User: How does an antibody grip a surface made largely of polar side chains and exposed backbone, with only small hydrophobic patches, where each hydrogen bond competes with water? The target is a DUF4440 domain-containing protein from Streptococcus, and the binder is an antibody Fv.

Target: MVEVVQKLSEKILAAIQTGNLQTVDSLISNNAVFVHMGVCLDKKGEFEAIEKGLIAVQKIDIAEEKTILSGATTIILRKLQLTAVVQGNEVTNPFVVAETYTKDNAGNWLLMSTTYTRIAIDYDDYHIS

Starting design: VH: QVQLVQSGAEVKKPGSSVKVSCKASGGTSDNYLYHWVRQAPGQGLEYLGYILTRNGVTNYNEKFKGRVTITADKSTSTAYMELSSLRSEDTAVYYCARRQIGGKKESPLYWGQGTMVTVSS VL: DVVMTQSPLSLPVTLGQPASISCRSSQSLVDDDGNTYLYWFQQRPGQSPRRLIYKVSNRDSGVPDRFSGSGSGTDFTLKISRVEAEDVGVYYCMQSIQMPHTFGQGTKLEIK

Co-folded model of the target and the binder:
């Protein structure tokens, strides 16, 4: 059921906004990759960036969400506005965020990747199809 | 209207520490960014660092290499800046400035009145 | 560190005349998000700094429209269309594209 993965994703998003990823460490694959507008981080790099405040996510406003299940893979797409503090600057950017989850041998879902793609057109005109 | 009131002037000896407070009146958010800036007599402005109050994230000017510590107490709406191992070149007026994060528009930046710290032997 | 260079450092101006302050950065202040992280501050004698302009050209609330900011990349200008007595003080540009945030040396505006 996609609800299980959606609940895991909500926990990860909440942790990101607190700057404390330790509570969701077991929900994220050790091989996970994170892409921020072309900058690639591994799991250790992403945790360090968030814990040390390099990317201090403050608010995530979700406008649209689509979940795609295919076998042992689940993709969650979100249209959202993300407010973060980066280098002491408050920045609010519109994104399509793609999260990819994969099921491990024990049947547990793990986050495998997150990709932040900036929406280049007017936010109100963009829709996930 | 938000006001920031800083602690009073201090005279310190070299090698000691100073802790300057910055108390905000007003605001109901838990998500503030406090900046600390100093100004030596007759000189320009120098950035020290910031703290985000929601999650305690700090970022410091590497020039100070662990001599500066910025903290905040949400229950009293007060931010603090502590500078250790004081030298005569640390003589300056220390300012705090605060803005709210997550507003609809660029939130106003409010400044404290400044705190003169004099380091002399 | 990003070096911010202002000119002139001293700016005597006749009341009612325009004033222009230049600020140059040692590297581009444009980030991948399309924003340009350049700010202008005013410090009147004996007072705390006050932000006038954020992100190159946006006036803060309560800042008179005789103040305008412009520029791109590494070259920026603050203009005062008609200087008033209350404009006396020191003006600083600042970059926040990276830590530490850095200020220009300041431009002291005074009435001739």
């Amino acid at each position: 059921m996609v609800e299980v993965v959606q609940k895991l994703s909500e926990k990860i998003l909440a942790a990101i906004q607190t700057g404390n990823l330790q509570t969701v460490d077991s929900l994220i694959s050790n091989n996970a990759v994170f892409v921020h507008m072309g900058v690639c981080l591994d799991k250790k790099g992403e945790f360090e960036a968030i814990e040390k405040g390099l990317i201090a996510v403050q608010k995530i406003d979700i406008a649209e969400e689509k979940t795609i299940l295919s076998g042992a893979t689940t993709i969650i797409l979100r249209k959202l506005q993300l407010t973060a503090v980066v280098q002491g600057n408050e920045v609010t950017n519109p994104f399509v965020v793609a999260e990819t989850y994969t099921k491990d041998n024990a049947g547990n879902w793990l986050l495998m990747s997150t990709t932040y793609t900036r929406i280049a057109i007017d936010y109100d005109d963009y829709h996930i199809s | 209207q938000v006001q920031l009131v800083q602690s009073g002037a201090e005279v310190k000896k070299p090698g000691s520490s100073v802790k300057v407070s910055c108390k905000a009146s007003g605001g109901t958010s838990d998500n503030y960014l406090y900046h600390w800036v100093r100004q030596a007599p007759g000189q320009g402005l120098e950035y020290l660092g910031y703290i985000l109050t929601r999650n305690g994230v700090t970022n410091y000017n590497e020039k100070f290499k662990g001599r500066v510590t910025i903290t905040a107490d949400k229950s009293t709406s007060t931010a603090y800046m502590e500078l250790s191992s004081l030298r005569s070149e640390d003589t300056a007026v220390y300012y705090c400035a605060r803005r709210q994060i997550g507003g609809k528009k660029e939130s106003p930046l409010y400044w404290g009145q400044g705190t003169m710290v004099t380091v002399s032997s | 560190d990003v070096v911010m260079t202002q000119s002139p450092l001293s700016l005597p101006v006749t009341l009612g005349q325009p004033a222009s302050i230049s600020c140059r950065s040692s590297q581009s202040l444009v980030d991948d998000d399309g924003n340009t992280y350049l700010y202008w501050f005013q410090q009147r004698p004996g007072q705390s700094p006050r932000r006038l302009i954020y992100k190159v050209s946006n006036r803060d609330s309560g800042v008179p429209d005789r103040f305008s900011g412009s520029g791109s990349g590494t070259d920026f200008t603050l203009k005062i269309s008609r200087v008033e007595a209350e404009d006396v003080g020191v003006y600083y540009c600042m970059q926040s594209i990276q830590m530490p945030h850095t200020f220009g040396q300041g431009t002291k505006l005074e009435i001739k």

Model: No affinity has been measured here; structures and outcomes alike are predictions. HC and LC denote the binder's heavy and light chains, and numbering is sequential along each chain.

At the start, HC Leu33, HC Tyr50 and the LC loops surround the target's turn from Gln87 to Asn89. HC Leu52 and HC Ile101 rest against target Gln58 and Val85, while HC Arg99 forms a salt bridge with target Glu90.

User: Do HC Asn31 to Phe, HC Leu52 to Arg and LC Asp33 to Tyr make a weaker or stronger partner?

Model: Weaker, by prediction, so the start remains the working design. HC Phe31 loses the hydrogen bond to target Gln58, and HC Arg52 leaves Gln58 for Ala56 while keeping Val85. LC Tyr33 adds contacts with target Met37, Asn93 and Arg118, but these may not repay the losses at Gln58.

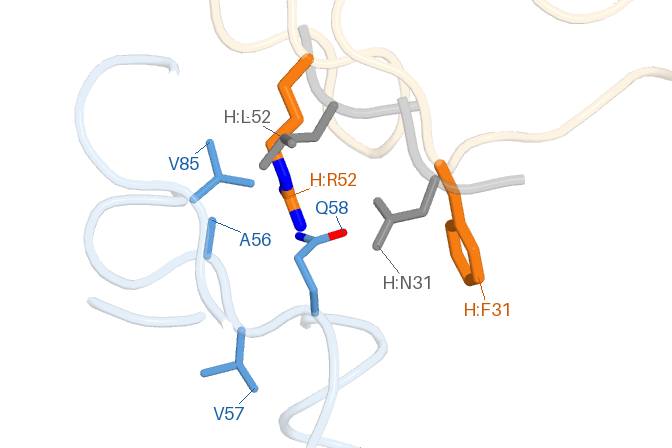
HC Leu52 to Arg and HC Asn31 to Phe, old side chains gray and new ones orange, with target Ala56, Gln58 and Val85 in blue. Throughout, dashed lines are the polar contacts of just the one model drawn; only those that persist from model to model count as bonds in the text.

User: What follows from HC Tyr50 to Thr, HC Leu52 to Thr and HC Asn55 to Trp?

Model: Decline, as computed. The variant cannot be placed reliably, so its contacts are unknown. Plausibly, small threonines cannot replace HC Tyr50 against target Gln87 and Gly88, or HC Leu52 against Gln58 and Val85, though the bulky tryptophan could also interfere.

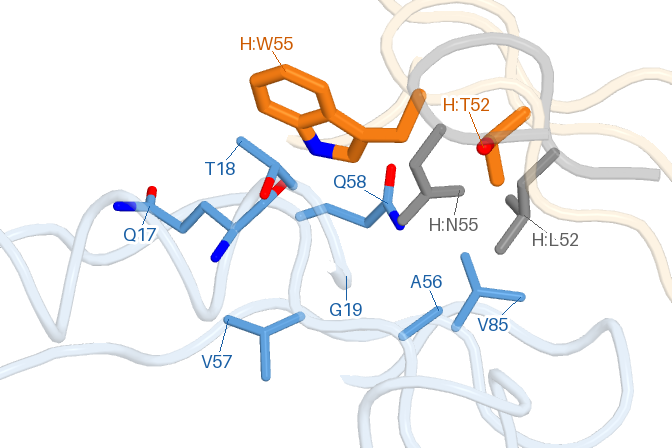
HC Asn55 to Trp and HC Leu52 to Thr, with target Thr18, Gly19, Gln58 and Val85.

User: Any binding benefit from LC Tyr39 to Arg and LC Ser96 to Asp?

Model: No predicted benefit or harm, and neither is kept. LC Arg39 hydrogen-bonds to target Asn89, which tyrosine only grazes. LC Asp96 retains serine's backbone bond to Asn89 but trades the side-chain bond for packing, and HC Leu52 slips off target Gln58. Gains and losses may cancel.

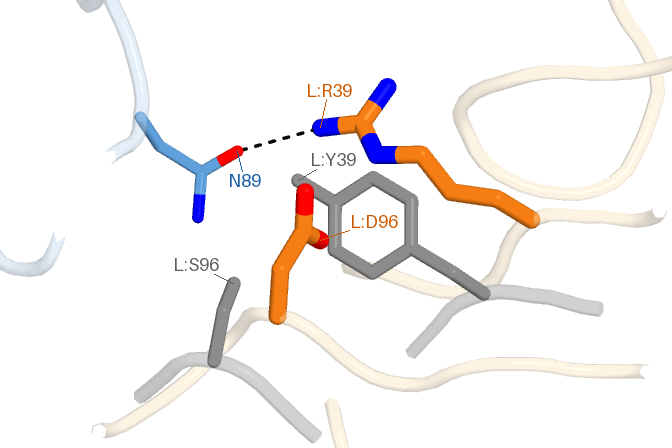
LC Ser96 to Asp and LC Tyr39 to Arg, with target Asn89.

User: Is the variant with HC Val57 to Phe and LC Ile97 to Val weaker or stronger?

Model: Stronger, the prediction says, and it becomes the working design. HC Val57 reaches only target Gly53, whereas phenylalanine also covers Gly19, Glu51 and Ala56. Glycine and alanine leave room for a flat ring to approach the backbone, which probably explains the gain. LC Val97 stays peripheral, though its share is not isolated.

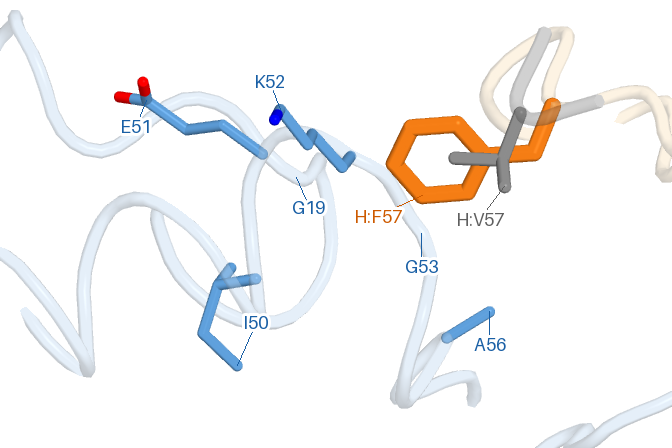
HC Val57 to Phe, with target Gly19, Glu51, Gly53 and Ala56.

User: Sum up HC Tyr50 to Arg with HC Arg54 to Lys.

Model: Decline, predicted to be large, with no dependable bound structure. HC Tyr50 lies against target Gln87 and Gly88 and bonds to the Gly88 backbone, while HC Arg54 bonds to the backbone of target Gln58. The replacements may not reproduce that geometry.

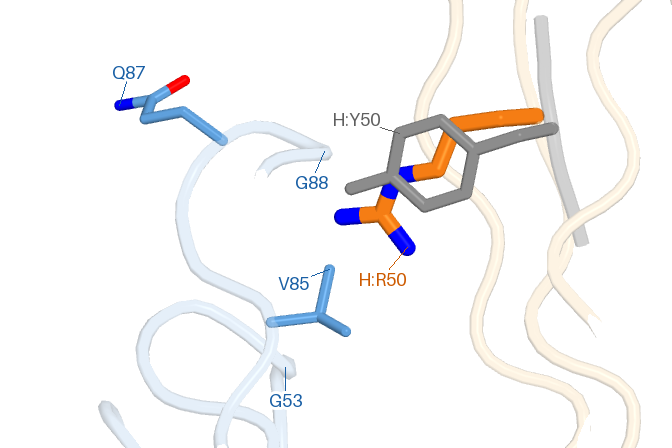
HC Tyr50 to Arg, with target Val85, Gln87 and Gly88.

User: Does binding gain from HC Asn31 to Asp and HC Asn55 to Ser?

Model: No, they are a predicted liability. HC Asp31 loses the hydrogen bond to target Gln58, perhaps because a carboxylate cannot donate one. The shorter HC Ser55 loses asparagine's bond to the target's Gln17 backbone, and HC Phe57 comes away from Gly19, Glu51 and Ala56.

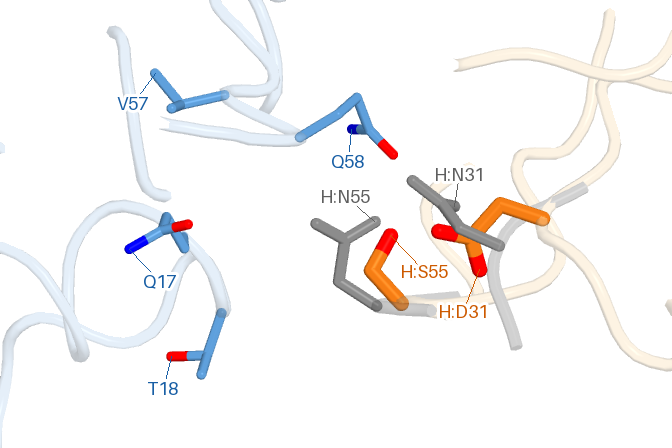
HC Asn55 to Ser and HC Asn31 to Asp, with target Gln17, Thr18 and Gln58.

User: Weaker or stronger with HC Phe57 to Lys, HC Gly103 to Ser and HC Lys104 to Glu?

Model: Weaker, as modelled. HC Lys57 gives up the ring's broad contact and merely brushes target Glu51, despite their opposite charges. HC Ser103 and HC Glu104 hardly reach target Thr92, so lost packing seems the likelier cause.

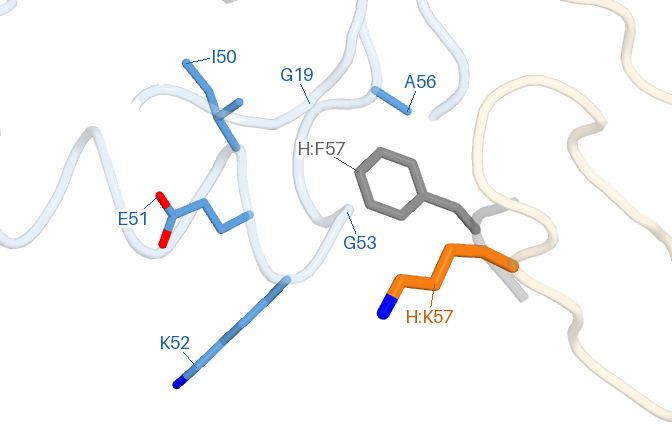
HC Phe57 to Lys, with target Gly19, Glu51, Gly53 and Ala56.

User: A verdict on HC Gly103 to Ala with LC Ser96 to Pro?

Model: Improvement, by prediction, and both carry forward. LC Pro96 packs against target Asn89 in place of serine's hydrogen bonds, while HC Ala103 makes no lasting contact. Elsewhere, HC Asn55 gains bonds to target Gln58 and the Thr18 backbone, and the LC Asp33 backbone bonds to target Arg118. Both substitutions restrict backbone motion, so either may help shape the loops for binding.

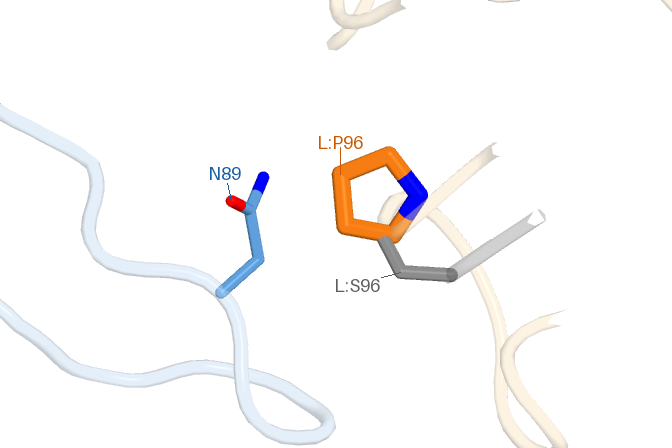
LC Ser96 to Pro, with target Asn89.

User: Any benefit from HC Asn55 to Leu, HC Arg99 to Asn and HC Ile101 to Gly?

Model: None; a severe loss is predicted. This step removes the amide that bonds to target Gln17, Thr18 and Gln58, the charge paired with Glu90, and the side chain covering Gln58, Val85 and Glu90. The new binding arrangement is uncertain, and the blame cannot be divided.

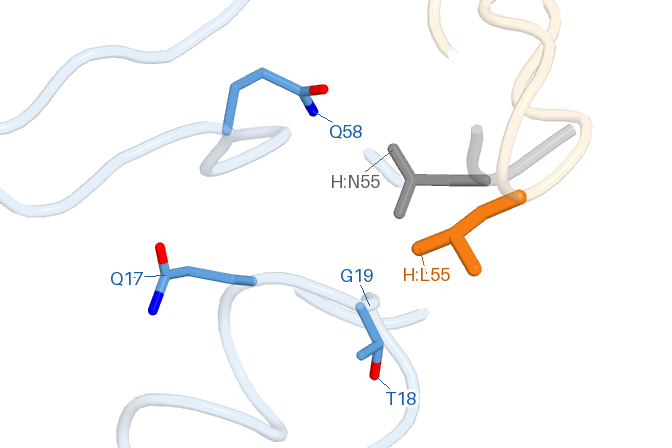
HC Asn55 to Leu, overlaid on the working design's pose, with target Gln17, Thr18 and Gln58.

User: Do LC Asp33 to Gly, LC Tyr37 to His and LC Gln98 to Glu weaken or strengthen binding?

Model: They are expected to strengthen it, and all join the working design. LC His37 hydrogen-bonds to target Asn89, replacing tyrosine's packing against Asn89 and Val91. LC Gly33 keeps the backbone bond to target Arg118, and LC Glu98 still only skims Gln87. A smaller polar ring may suit the Asn89 amide, but this step does not isolate it.

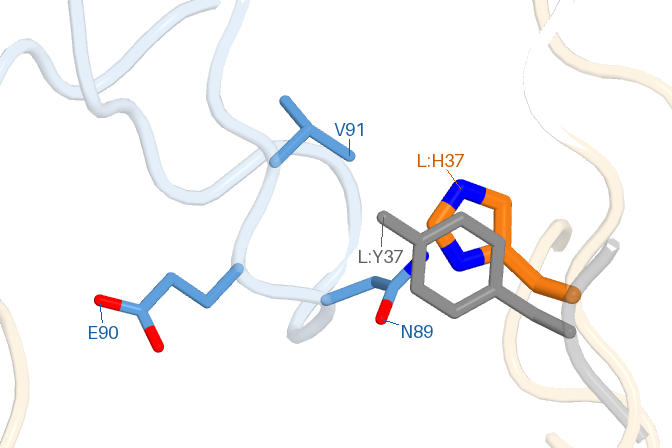
LC Tyr37 to His, with target Asn89, Glu90 and Val91.

User: Describe HC Arg54 to His, LC Asn35 to Phe and LC Glu98 to Met.

Model: Decline, as predicted. HC His54 loses arginine's bond to the target's Gln58 backbone, and LC Phe35 cannot make asparagine's bond to target Asn93. LC Met98 stays marginal. HC Asn55 also releases target Thr18 and Gln58, and HC Phe57 leaves Glu51, suggesting a disturbed loop.

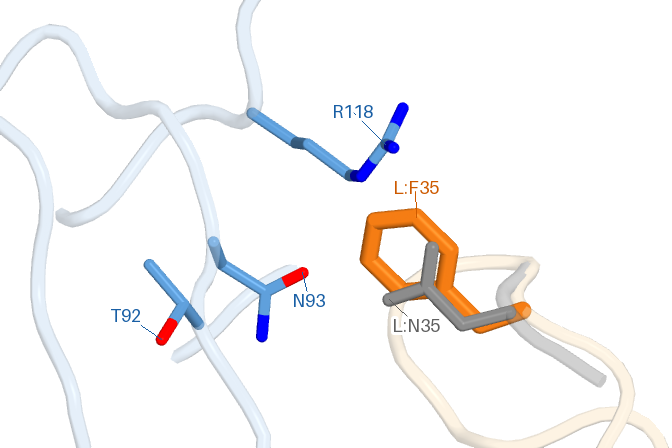
LC Asn35 to Phe, with target Thr92, Asn93 and Arg118.

User: Is anything gained by HC Phe57 to Asn and LC Val97 to Gln?

Model: No, computed binding suffers. In the working design, HC Phe57 spans target Glu51, Lys52, Gly53 and Ala56; asparagine scarcely touches that patch, and HC Asn55 loses its bonds to Thr18 and Gln58. LC Gln97 is as peripheral as valine, which points toward the missing ring.

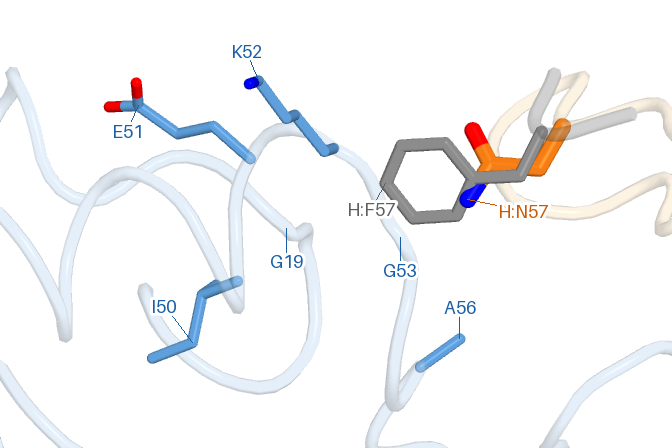
HC Phe57 to Asn, with target Glu51, Lys52, Gly53 and Ala56.

User: A weaker or stronger partner with HC Leu33 to Asn, LC Tyr39 to Glu and LC Pro96 to Gln?

Model: Far weaker, by prediction. LC Gln96 adds hydrogen bonds to target Asn89, and HC Arg54 gains contact with Gln17. However, HC Asn33 loses leucine's packing against target Gly88, LC Glu39 finds no steady partner, and HC Leu52 and HC Asn55 both leave target Gln58. The new bonds apparently cannot offset losses across the site.

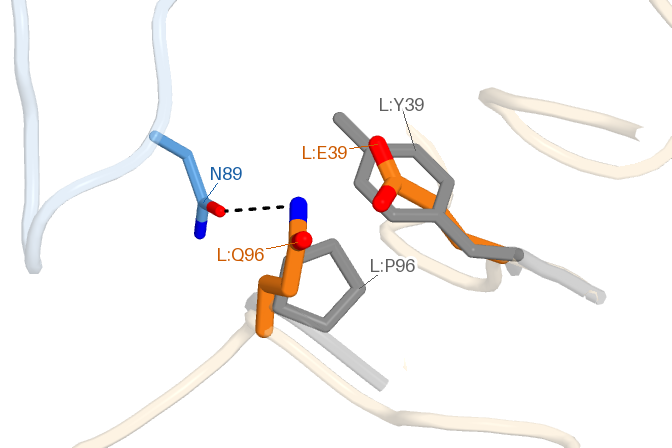
LC Pro96 to Gln and LC Tyr39 to Glu, with target Asn89.

User: What verdict fits HC Phe57 to Gln, HC Ile101 to Val and LC His101 to Asn?

Model: Decline, modelled as steep. HC Gln57 bonds to target Gly53 but abandons the rest of the ring's patch, and HC Asn55 again loses Thr18 and Gln58. LC Asn101 lacks histidine's bond to the target's Gln87 backbone and its packing against Gly88. HC Val101 preserves isoleucine's contacts, so it seems least responsible.

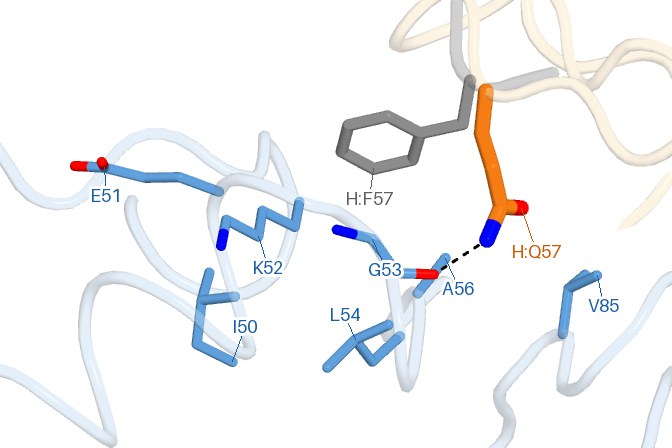
HC Phe57 to Gln, with target Glu51, Lys52, Gly53 and Ala56.

User: Any advantage in LC Met99 to Ser and LC His101 to Arg?

Model: None; they are a major predicted liability. LC Met99 and LC His101 both hold target Gln87, and their replacements do not. LC Arg101 bonds instead to target Gly88 and Asn89, while LC His37 loses its Asn89 bond. The longer arginine may disrupt the fit around the turn.

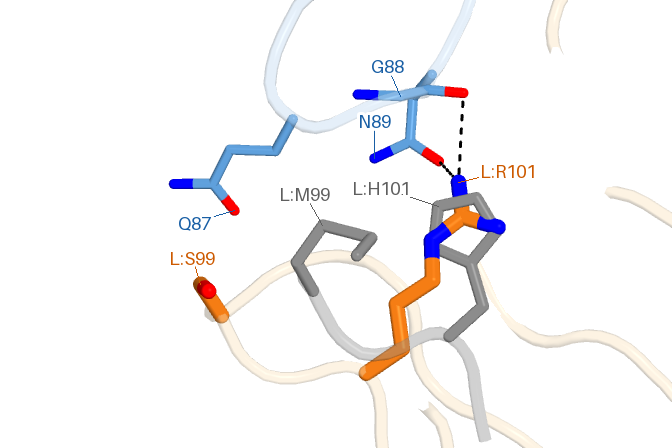
LC His101 to Arg and LC Met99 to Ser, with target Gln87, Gly88 and Asn89.

User: Is binding weaker or stronger with HC Phe57 to Thr, HC Ile101 to Val and LC Met99 to Leu?

Model: Weaker, as computed. HC Val101 and LC Leu99 keep their predecessors' contacts, but HC Thr57 only grazes target Gly53, and HC Asn55 lets go of Thr18 and Gln58. Losing the ring is the likeliest cause.

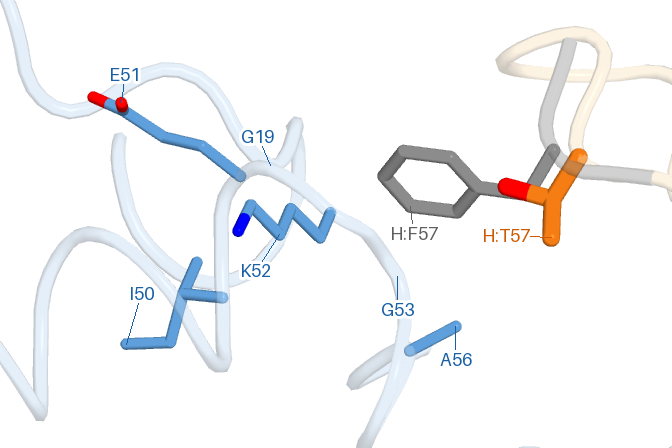
HC Phe57 to Thr, with target Glu51, Lys52, Gly53 and Ala56.

User: Give a verdict on HC Phe57 to Ser with LC Pro96 to Leu.

Model: Decline, predicted to be large. HC Ser57 leaves the ring's patch almost bare, and the same HC Asn55 bonds disappear. LC Leu96 still rests against target Asn89, but LC Met99 loses its packing with Gln87, possibly because proline no longer shapes that loop.

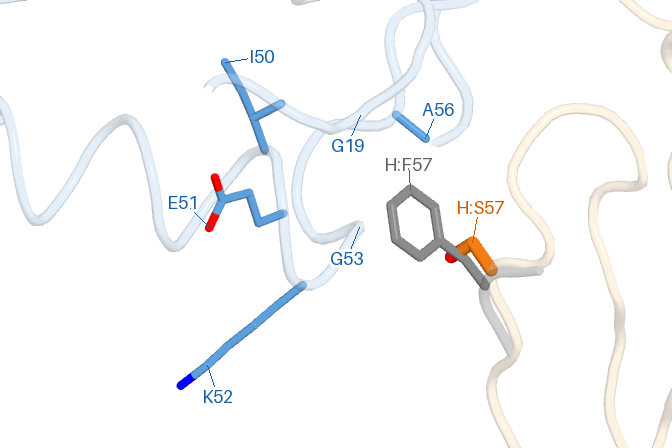
HC Phe57 to Ser, with target Glu51, Lys52, Gly53 and Ala56.

User: Which design comes out best overall?

Model: The one combining HC Val57 to Phe, HC Gly103 to Ala, LC Asp33 to Gly, LC Tyr37 to His, LC Ser96 to Pro, LC Ile97 to Val and LC Gln98 to Glu. It is predicted to bind far better than the start, with a confidently modelled interface.

Final design: VH: QVQLVQSGAEVKKPGSSVKVSCKASGGTSDNYLYHWVRQAPGQGLEYLGYILTRNGFTNYNEKFKGRVTITADKSTSTAYMELSSLRSEDTAVYYCARRQIGAKKESPLYWGQGTMVTVSS VL: DVVMTQSPLSLPVTLGQPASISCRSSQSLVDDGGNTHLYWFQQRPGQSPRRLIYKVSNRDSGVPDRFSGSGSGTDFTLKISRVEAEDVGVYYCMQPVEMPHTFGQGTKLEIK

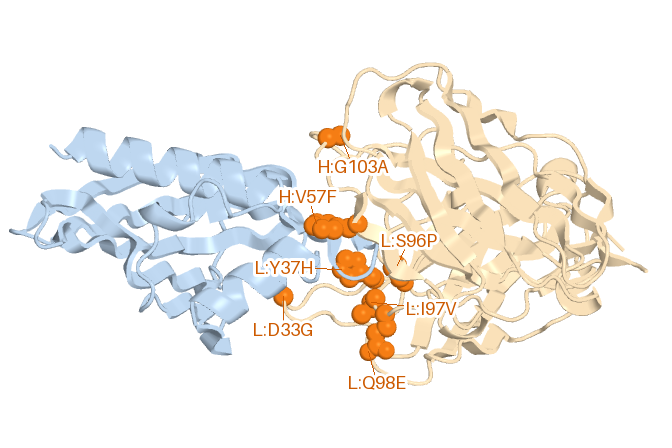
The whole final complex, with the target pale blue, the binder pale orange and side chains that differ from the start as orange spheres.

User: What does this target want from a binder?

Model: The predictions favor an aromatic ring at HC position 57, lying across target Glu51, Lys52, Gly53 and Ala56. Every variant replacing it with a smaller or polar residue fares worse, although each carries other substitutions too.

Around the target's turn from Gln87 to Asn89, they favor close packing and well-placed hydrogen bonds from HC Leu33, HC Tyr50, LC His37, LC Met99 and LC His101, with a rigid LC Pro96. At target Gln58 and Val85, they favor aliphatic HC Leu52 and HC Ile101, bordered by the hydrogen-bonding HC Asn31, HC Arg54 and HC Asn55. Target Asn93 pairs with the amide of LC Asn35, and target Glu90 with positive HC Arg99. HC Glu106 puts a like charge near that glutamate, with an untested effect.

The predictions argue against shrinking the packing residues, replacing bonded amides with hydrophobic groups, or adding bonds to target Asn89 at the expense of the surrounding fit. Because the substitutions come in groups, each preference for a single position remains an inference.